Biochemist: The target is ClpS, the adapter of the ATP-dependent Clp protease, from Mycoplana: MSNKDTAVSPKAAAKLQRPRLYKVILINDDYTPREFVILVLRAVFRMSEDAGYRVMMTAHKMGTCVVVVCARDIAETKATEAVDLAKEAGFPLLFTTEPEG

The starting binder is a nanobody: EVQLVESGGGLVQPGGSLRLSCAASGRTFGISLFGWFRQAPGQEREFVALINRDGDNADYSDSAKGRFTISRDNAKNTVYLQMNSLKPEDTGVYFCAAFSLGPRLLAYWGQGTQVTVSS

Where do they meet?

Structural biologist: On a patch formed by the target's helical residues Arg34, Glu35, Phe36, Leu39, Arg42, Ala43, Leu85, Glu88 and Ala89, with Pro33 and Phe91 in loops. Numbering is sequential along each chain, with no antibody scheme. Every structure and outcome here comes from comparing computed models of the interface, not from measurement.

Biochemist: Each round mutates the nanobody and compares it with the incumbent, the best design so far. What does p.Asp56Asn do in CDR2?

Structural biologist: Asp56 has no stable contact with the target, and the mutation is predicted to be harmless. Asn56 makes none either, so the charge here seems unimportant. The starting design stays.

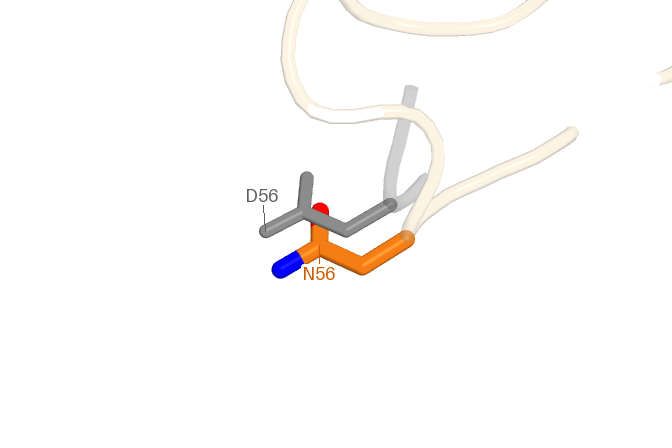
Close-up of p.Asp56Asn, with no target residue near enough to draw; throughout, old side chains are gray, new ones orange and target residues blue. Each close-up shows one of several predicted models, with close polar atoms joined by dashes; a bond that most other predictions lack is treated as absent in the text.

Biochemist: And p.Asp59Ile, in the same loop?

Structural biologist: Asp59 rests against the target's Pro33 and Glu35 and hydrogen-bonds to the Glu35 backbone. The mutation is predicted to be severely harmful. No reliable binding mode emerges, perhaps partly because isoleucine's side chain cannot hydrogen-bond.

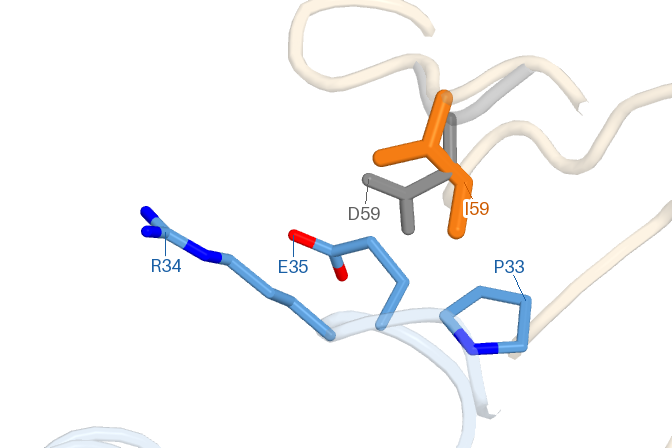
p.Asp59Ile overlaid on the incumbent's pose, with target Pro33, Arg34 and Glu35.

Biochemist: What about p.Leu50Gln, also in CDR2?

Structural biologist: Leu50 lies against the target's Pro33. Glutamine is expected to hurt badly. The model cannot place this variant with confidence; a polar amide is probably a poor partner for the nonpolar proline ring.

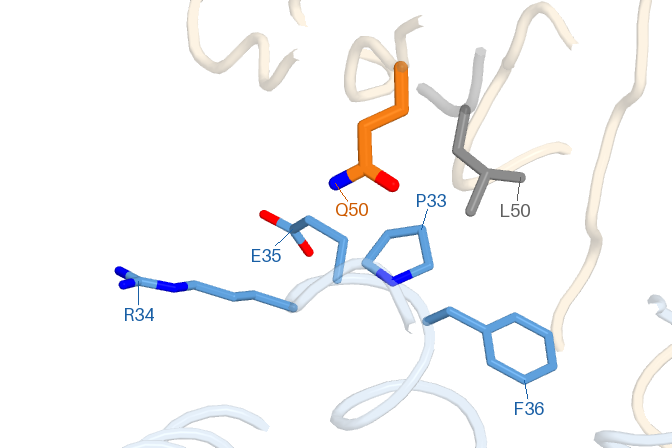
p.Leu50Gln with target Pro33, Arg34, Glu35 and Phe36.

Biochemist: How does p.Leu33Glu fare in CDR1?

Structural biologist: The nanobody's Leu33 touches the target's Glu35, Phe36 and Leu39. The mutation is predicted to be strongly deleterious. The pose becomes uncertain, plausibly because a carboxylate would sit between hydrophobic side chains and another acid.

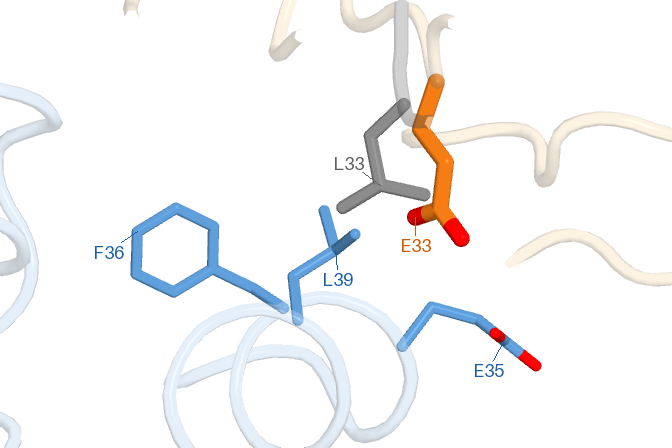
p.Leu33Glu with target Glu35, Phe36 and Leu39.

Biochemist: What happens with p.Asp59Asn?

Structural biologist: This alters the aspartate that meets the target's Pro33 and Glu35, and it is expected to reduce affinity. Asn59 keeps the same packing and backbone hydrogen bond, so contacts don't explain the loss. A charged carboxylate may simply accept that bond more strongly.

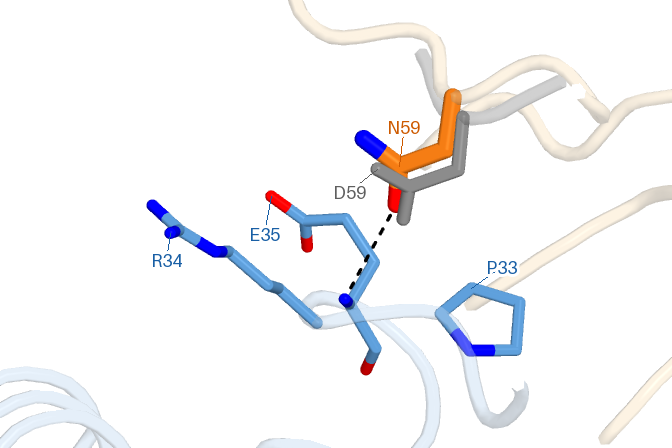
p.Asp59Asn with target Pro33, Arg34 and Glu35.

Biochemist: In CDR3, what of p.Phe99Met?

Structural biologist: Phe99 sits on the target's Phe36, Leu39 and Ala89. Methionine is predicted to be harmful. It reaches only Phe36 and Leu39, and the nanobody's Leu33 and Phe37 lose some packing too. A flexible chain probably fills this space less well than a ring.

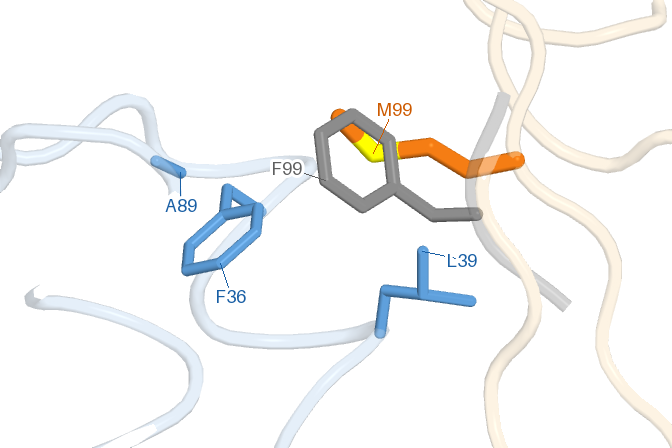
p.Phe99Met with target Phe36, Leu39 and Ala89.

Biochemist: And p.Leu33Ser?

Structural biologist: This replaces the leucine lying on the target's Glu35, Phe36 and Leu39. It is predicted to be neutral, and the incumbent stands. Ser33 gives up that packing but hydrogen-bonds to Glu35, while nearby CDR2 contacts rearrange. Glutamate's trouble therefore seems to be more than the loss of leucine.

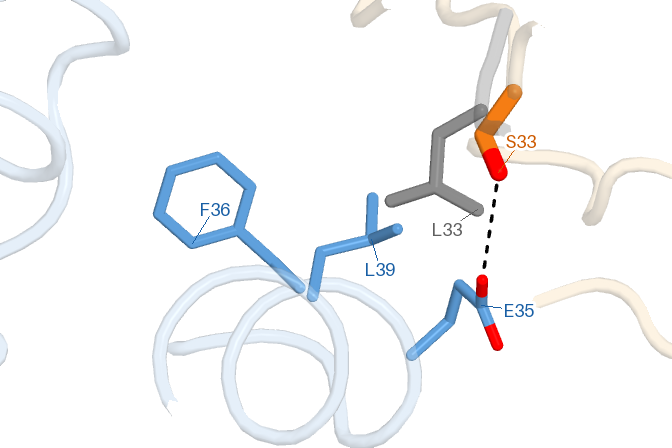
p.Leu33Ser with target Glu35, Phe36 and Leu39.

Biochemist: What does p.Asp59Lys do?

Structural biologist: It reverses the charge of the residue bonded to the target's Glu35 backbone, and is expected to reduce affinity sharply. No convincing complex forms. A nearby glutamate might seem to invite lysine, but the backbone probably needs a hydrogen-bond acceptor, which lysine's side chain lacks.

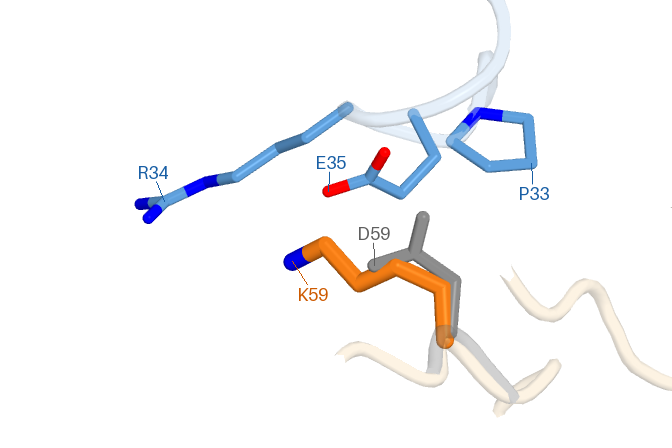
p.Asp59Lys overlaid on the incumbent's pose, with target Pro33, Arg34 and Glu35.

Biochemist: How about p.Leu50Ala?

Structural biologist: Shortening the leucine that covers the target's Pro33 is expected to hurt, though less than glutamine. Ala50 still touches Pro33, but contacts shift elsewhere, and the nanobody's Trp109 loses its hydrogen bond to the target's Glu88. Both size and nonpolar character appear to matter.

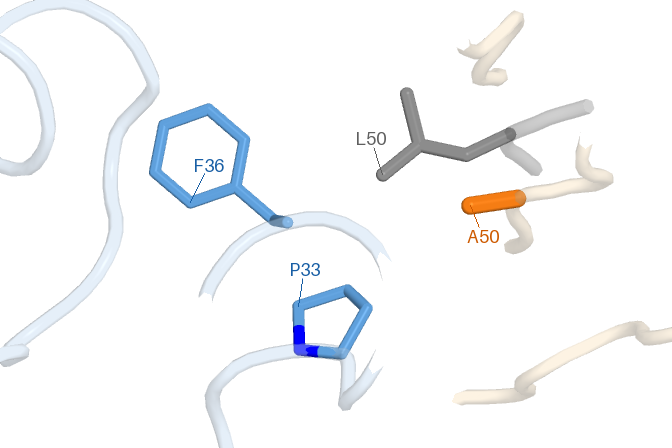
p.Leu50Ala with target Pro33 and Phe36.

Biochemist: What about p.Ala107Leu in CDR3?

Structural biologist: Ala107 only grazes the target's Glu88. The mutation is predicted to be beneficial, and the variant becomes the incumbent. Leu107 packs against Glu88 and Ala89, probably covering helix surface that alanine cannot reach. Some contacts go elsewhere, but the nanobody's Ser32 now meets the target's Leu39, and Asp59 also bonds to the Arg34 backbone.

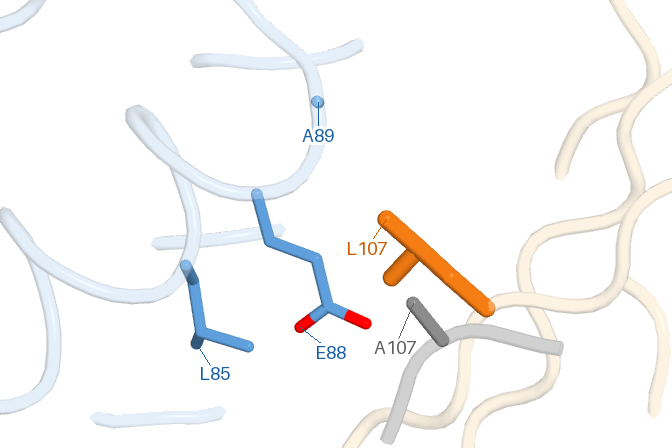
p.Ala107Leu with target Leu85, Glu88 and Ala89.

Biochemist: And p.Asn57Ser in CDR2?

Structural biologist: Asn57 leans on the target's Glu35. Serine is predicted to be harmless but is not adopted. It keeps the contact and adds a hydrogen bond to Glu35, which may gain little if water competes for both partners.

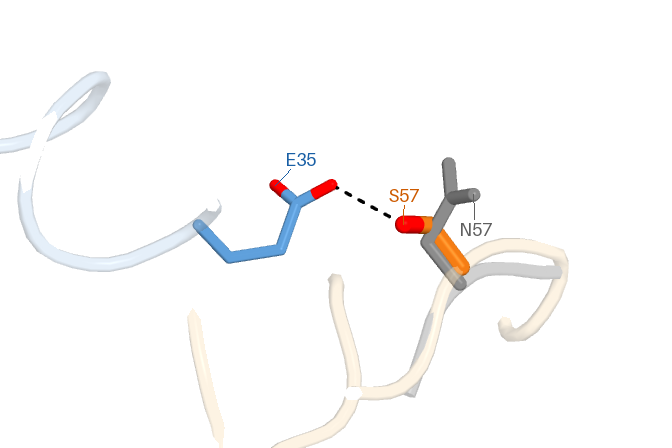
p.Asn57Ser with target Glu35.

Biochemist: What comes of p.Asp59His?

Structural biologist: In the incumbent, Asp59 touches the target's Pro33 and bonds to the backbone at both Arg34 and Glu35. Histidine is predicted to be highly deleterious. It packs against Pro33 and Glu35 but makes neither bond, which suggests that those bonds anchor the loop.

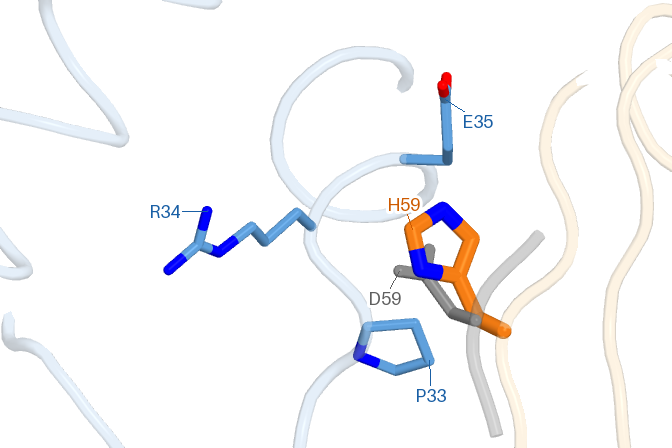
p.Asp59His with target Pro33, Arg34 and Glu35.

Biochemist: And p.Pro103Gly in CDR3?

Structural biologist: Pro103 just brushes the target's Arg46. The mutation is predicted to be neutral, so proline stays. Gly103 has no lasting contact, and neither the ring nor its stiffness seems to contribute much.

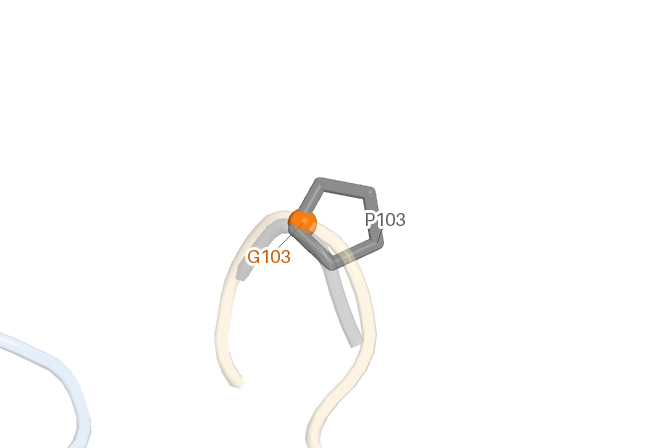
p.Pro103Gly, with no target residue near enough to draw.

Biochemist: How does p.Phe99Ile fare?

Structural biologist: Phe99 still spans the target's Phe36, Leu39 and Ala89. Isoleucine is expected to hurt. Like methionine, it contacts only Phe36 and Leu39, and the nanobody's Leu101 also slips off the target's Arg42. Hydrophobicity alone seems insufficient.

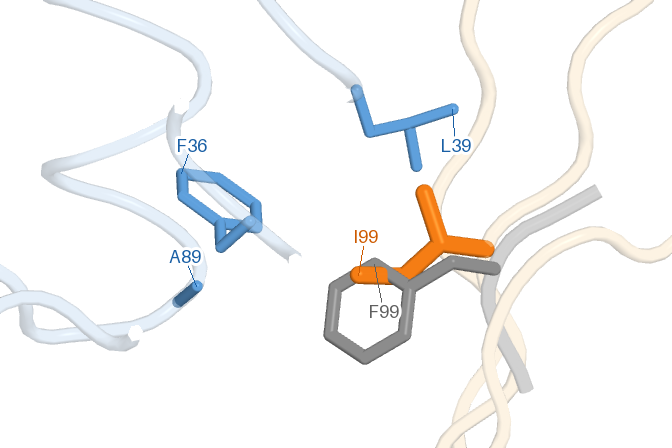
p.Phe99Ile with target Phe36, Leu39 and Ala89.

Biochemist: What about p.Ser32Glu in CDR1?

Structural biologist: Ser32 touches the target's Leu39. Glutamate is expected to enhance affinity, and it joins Leu107 in the incumbent. Glu32 keeps the Leu39 contact and forms a salt bridge with Arg42, while the nanobody's Leu101 leaves both residues. The charge pairing may contribute, as may renewed packing of the nanobody's Leu33 against the target's Phe36.

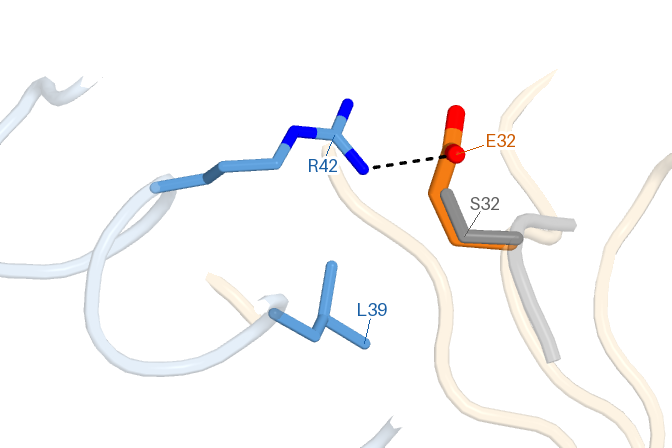
p.Ser32Glu with target Leu39 and Arg42.

Biochemist: And p.Phe99Trp?

Structural biologist: This replaces the ring on the target's Phe36, Leu39 and Ala89, and is predicted to be helpful. It is carried forward. Trp99 keeps Phe36 and Leu39 and trades Ala89 for Phe91, while the nanobody's Phe37 regains contact with Ala89. Since all three replacements lose Ala89, the likely distinction is a broad aromatic face, here bridging the target's two phenylalanines.

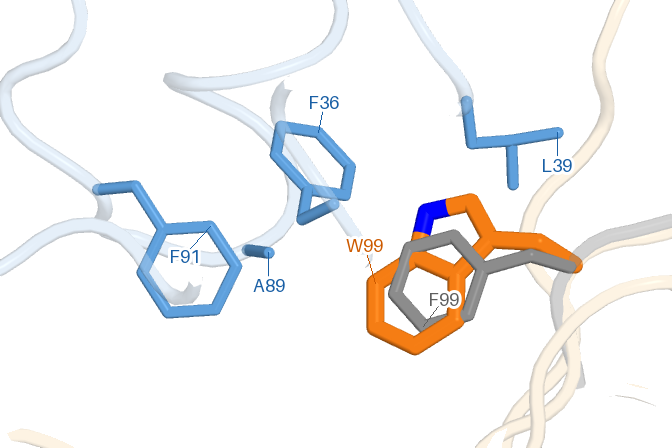
p.Phe99Trp with target Phe36, Leu39, Ala89 and Phe91.

Biochemist: What does p.Asn57Asp do?

Structural biologist: Asn57 still lies against the target's Glu35. The mutation is predicted to be neutral, leaving the incumbent in place. Asp57 retains the contact despite bringing like charges together, perhaps because solvent screens them.

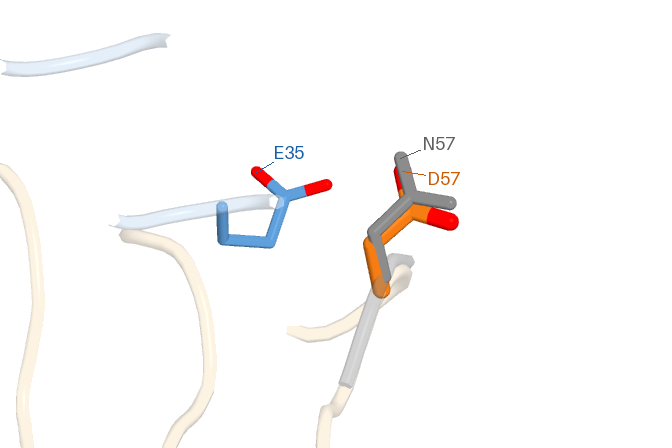
p.Asn57Asp with target Glu35.

Biochemist: And p.Glu32Ala?

Structural biologist: Glu32 touches the target's Leu39 and pairs with Arg42. Alanine is predicted to be harmless, though glutamate is retained. Ala32 keeps only the Leu39 contact, so the salt bridge looks dispensable, at least with Trp99 present. Glutamate's earlier gain cannot safely be credited to charge alone.

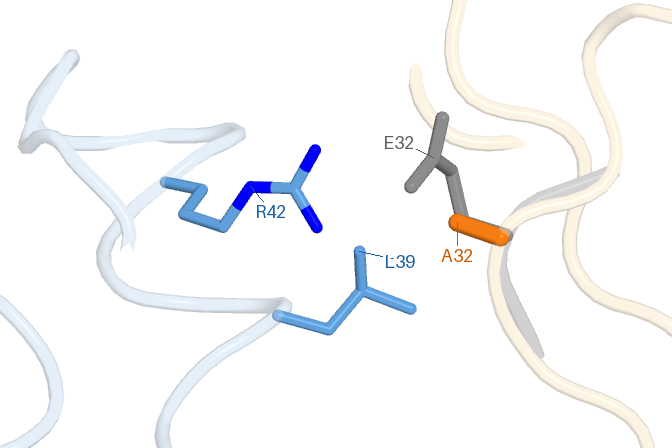
p.Glu32Ala with target Leu39 and Arg42.

Biochemist: Which design comes out best overall?

Structural biologist: The one combining p.Ala107Leu, p.Ser32Glu and p.Phe99Trp. It is predicted to bind far better than the starting nanobody, with a confidently modelled interface. Its sequence is: EVQLVESGGGLVQPGGSLRLSCAASGRTFGIELFGWFRQAPGQEREFVALINRDGDNADYSDSAKGRFTISRDNAKNTVYLQMNSLKPEDTGVYFCAAWSLGPRLLLYWGQGTQVTVSS

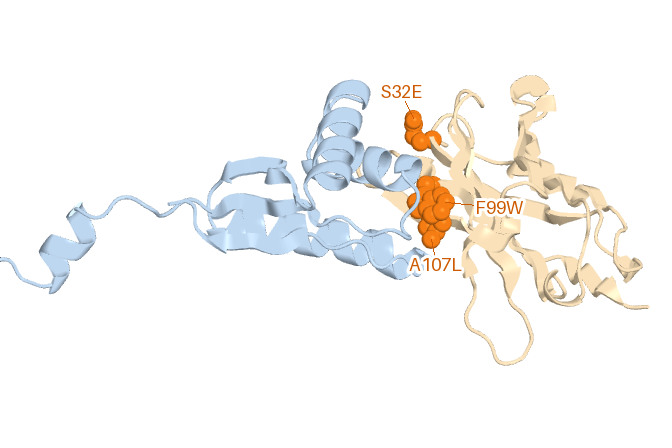
The final complex, with the target pale blue, the nanobody pale orange and side chains that differ from the start as orange spheres.

Biochemist: So what does this target want from a binder?

Structural biologist: The predictions favor broad hydrophobic coverage beside a precise polar anchor. A large aromatic at nanobody position 99, preferably tryptophan, covers the target's Phe36, Leu39 and Phe91. Leucine at 107 reaches Glu88 and Ala89, and leucine at 50 covers Pro33. The nanobody's Phe37, Phe47, Leu101 and Leu105 add nonpolar contacts, though no round tests them. The anchor is Asp59, bonded to the target backbone at Arg34 and Glu35; even asparagine falls short.

Nanobody position 32 does well with glutamate or alanine against the target's Leu39, position 33 accepts leucine or serine, and positions 56, 57 and 103 tolerate the changes tried. The predictions argue against replacing Asp59, putting an acid at 33, making 50 small or polar, or using a nonaromatic side chain at 99.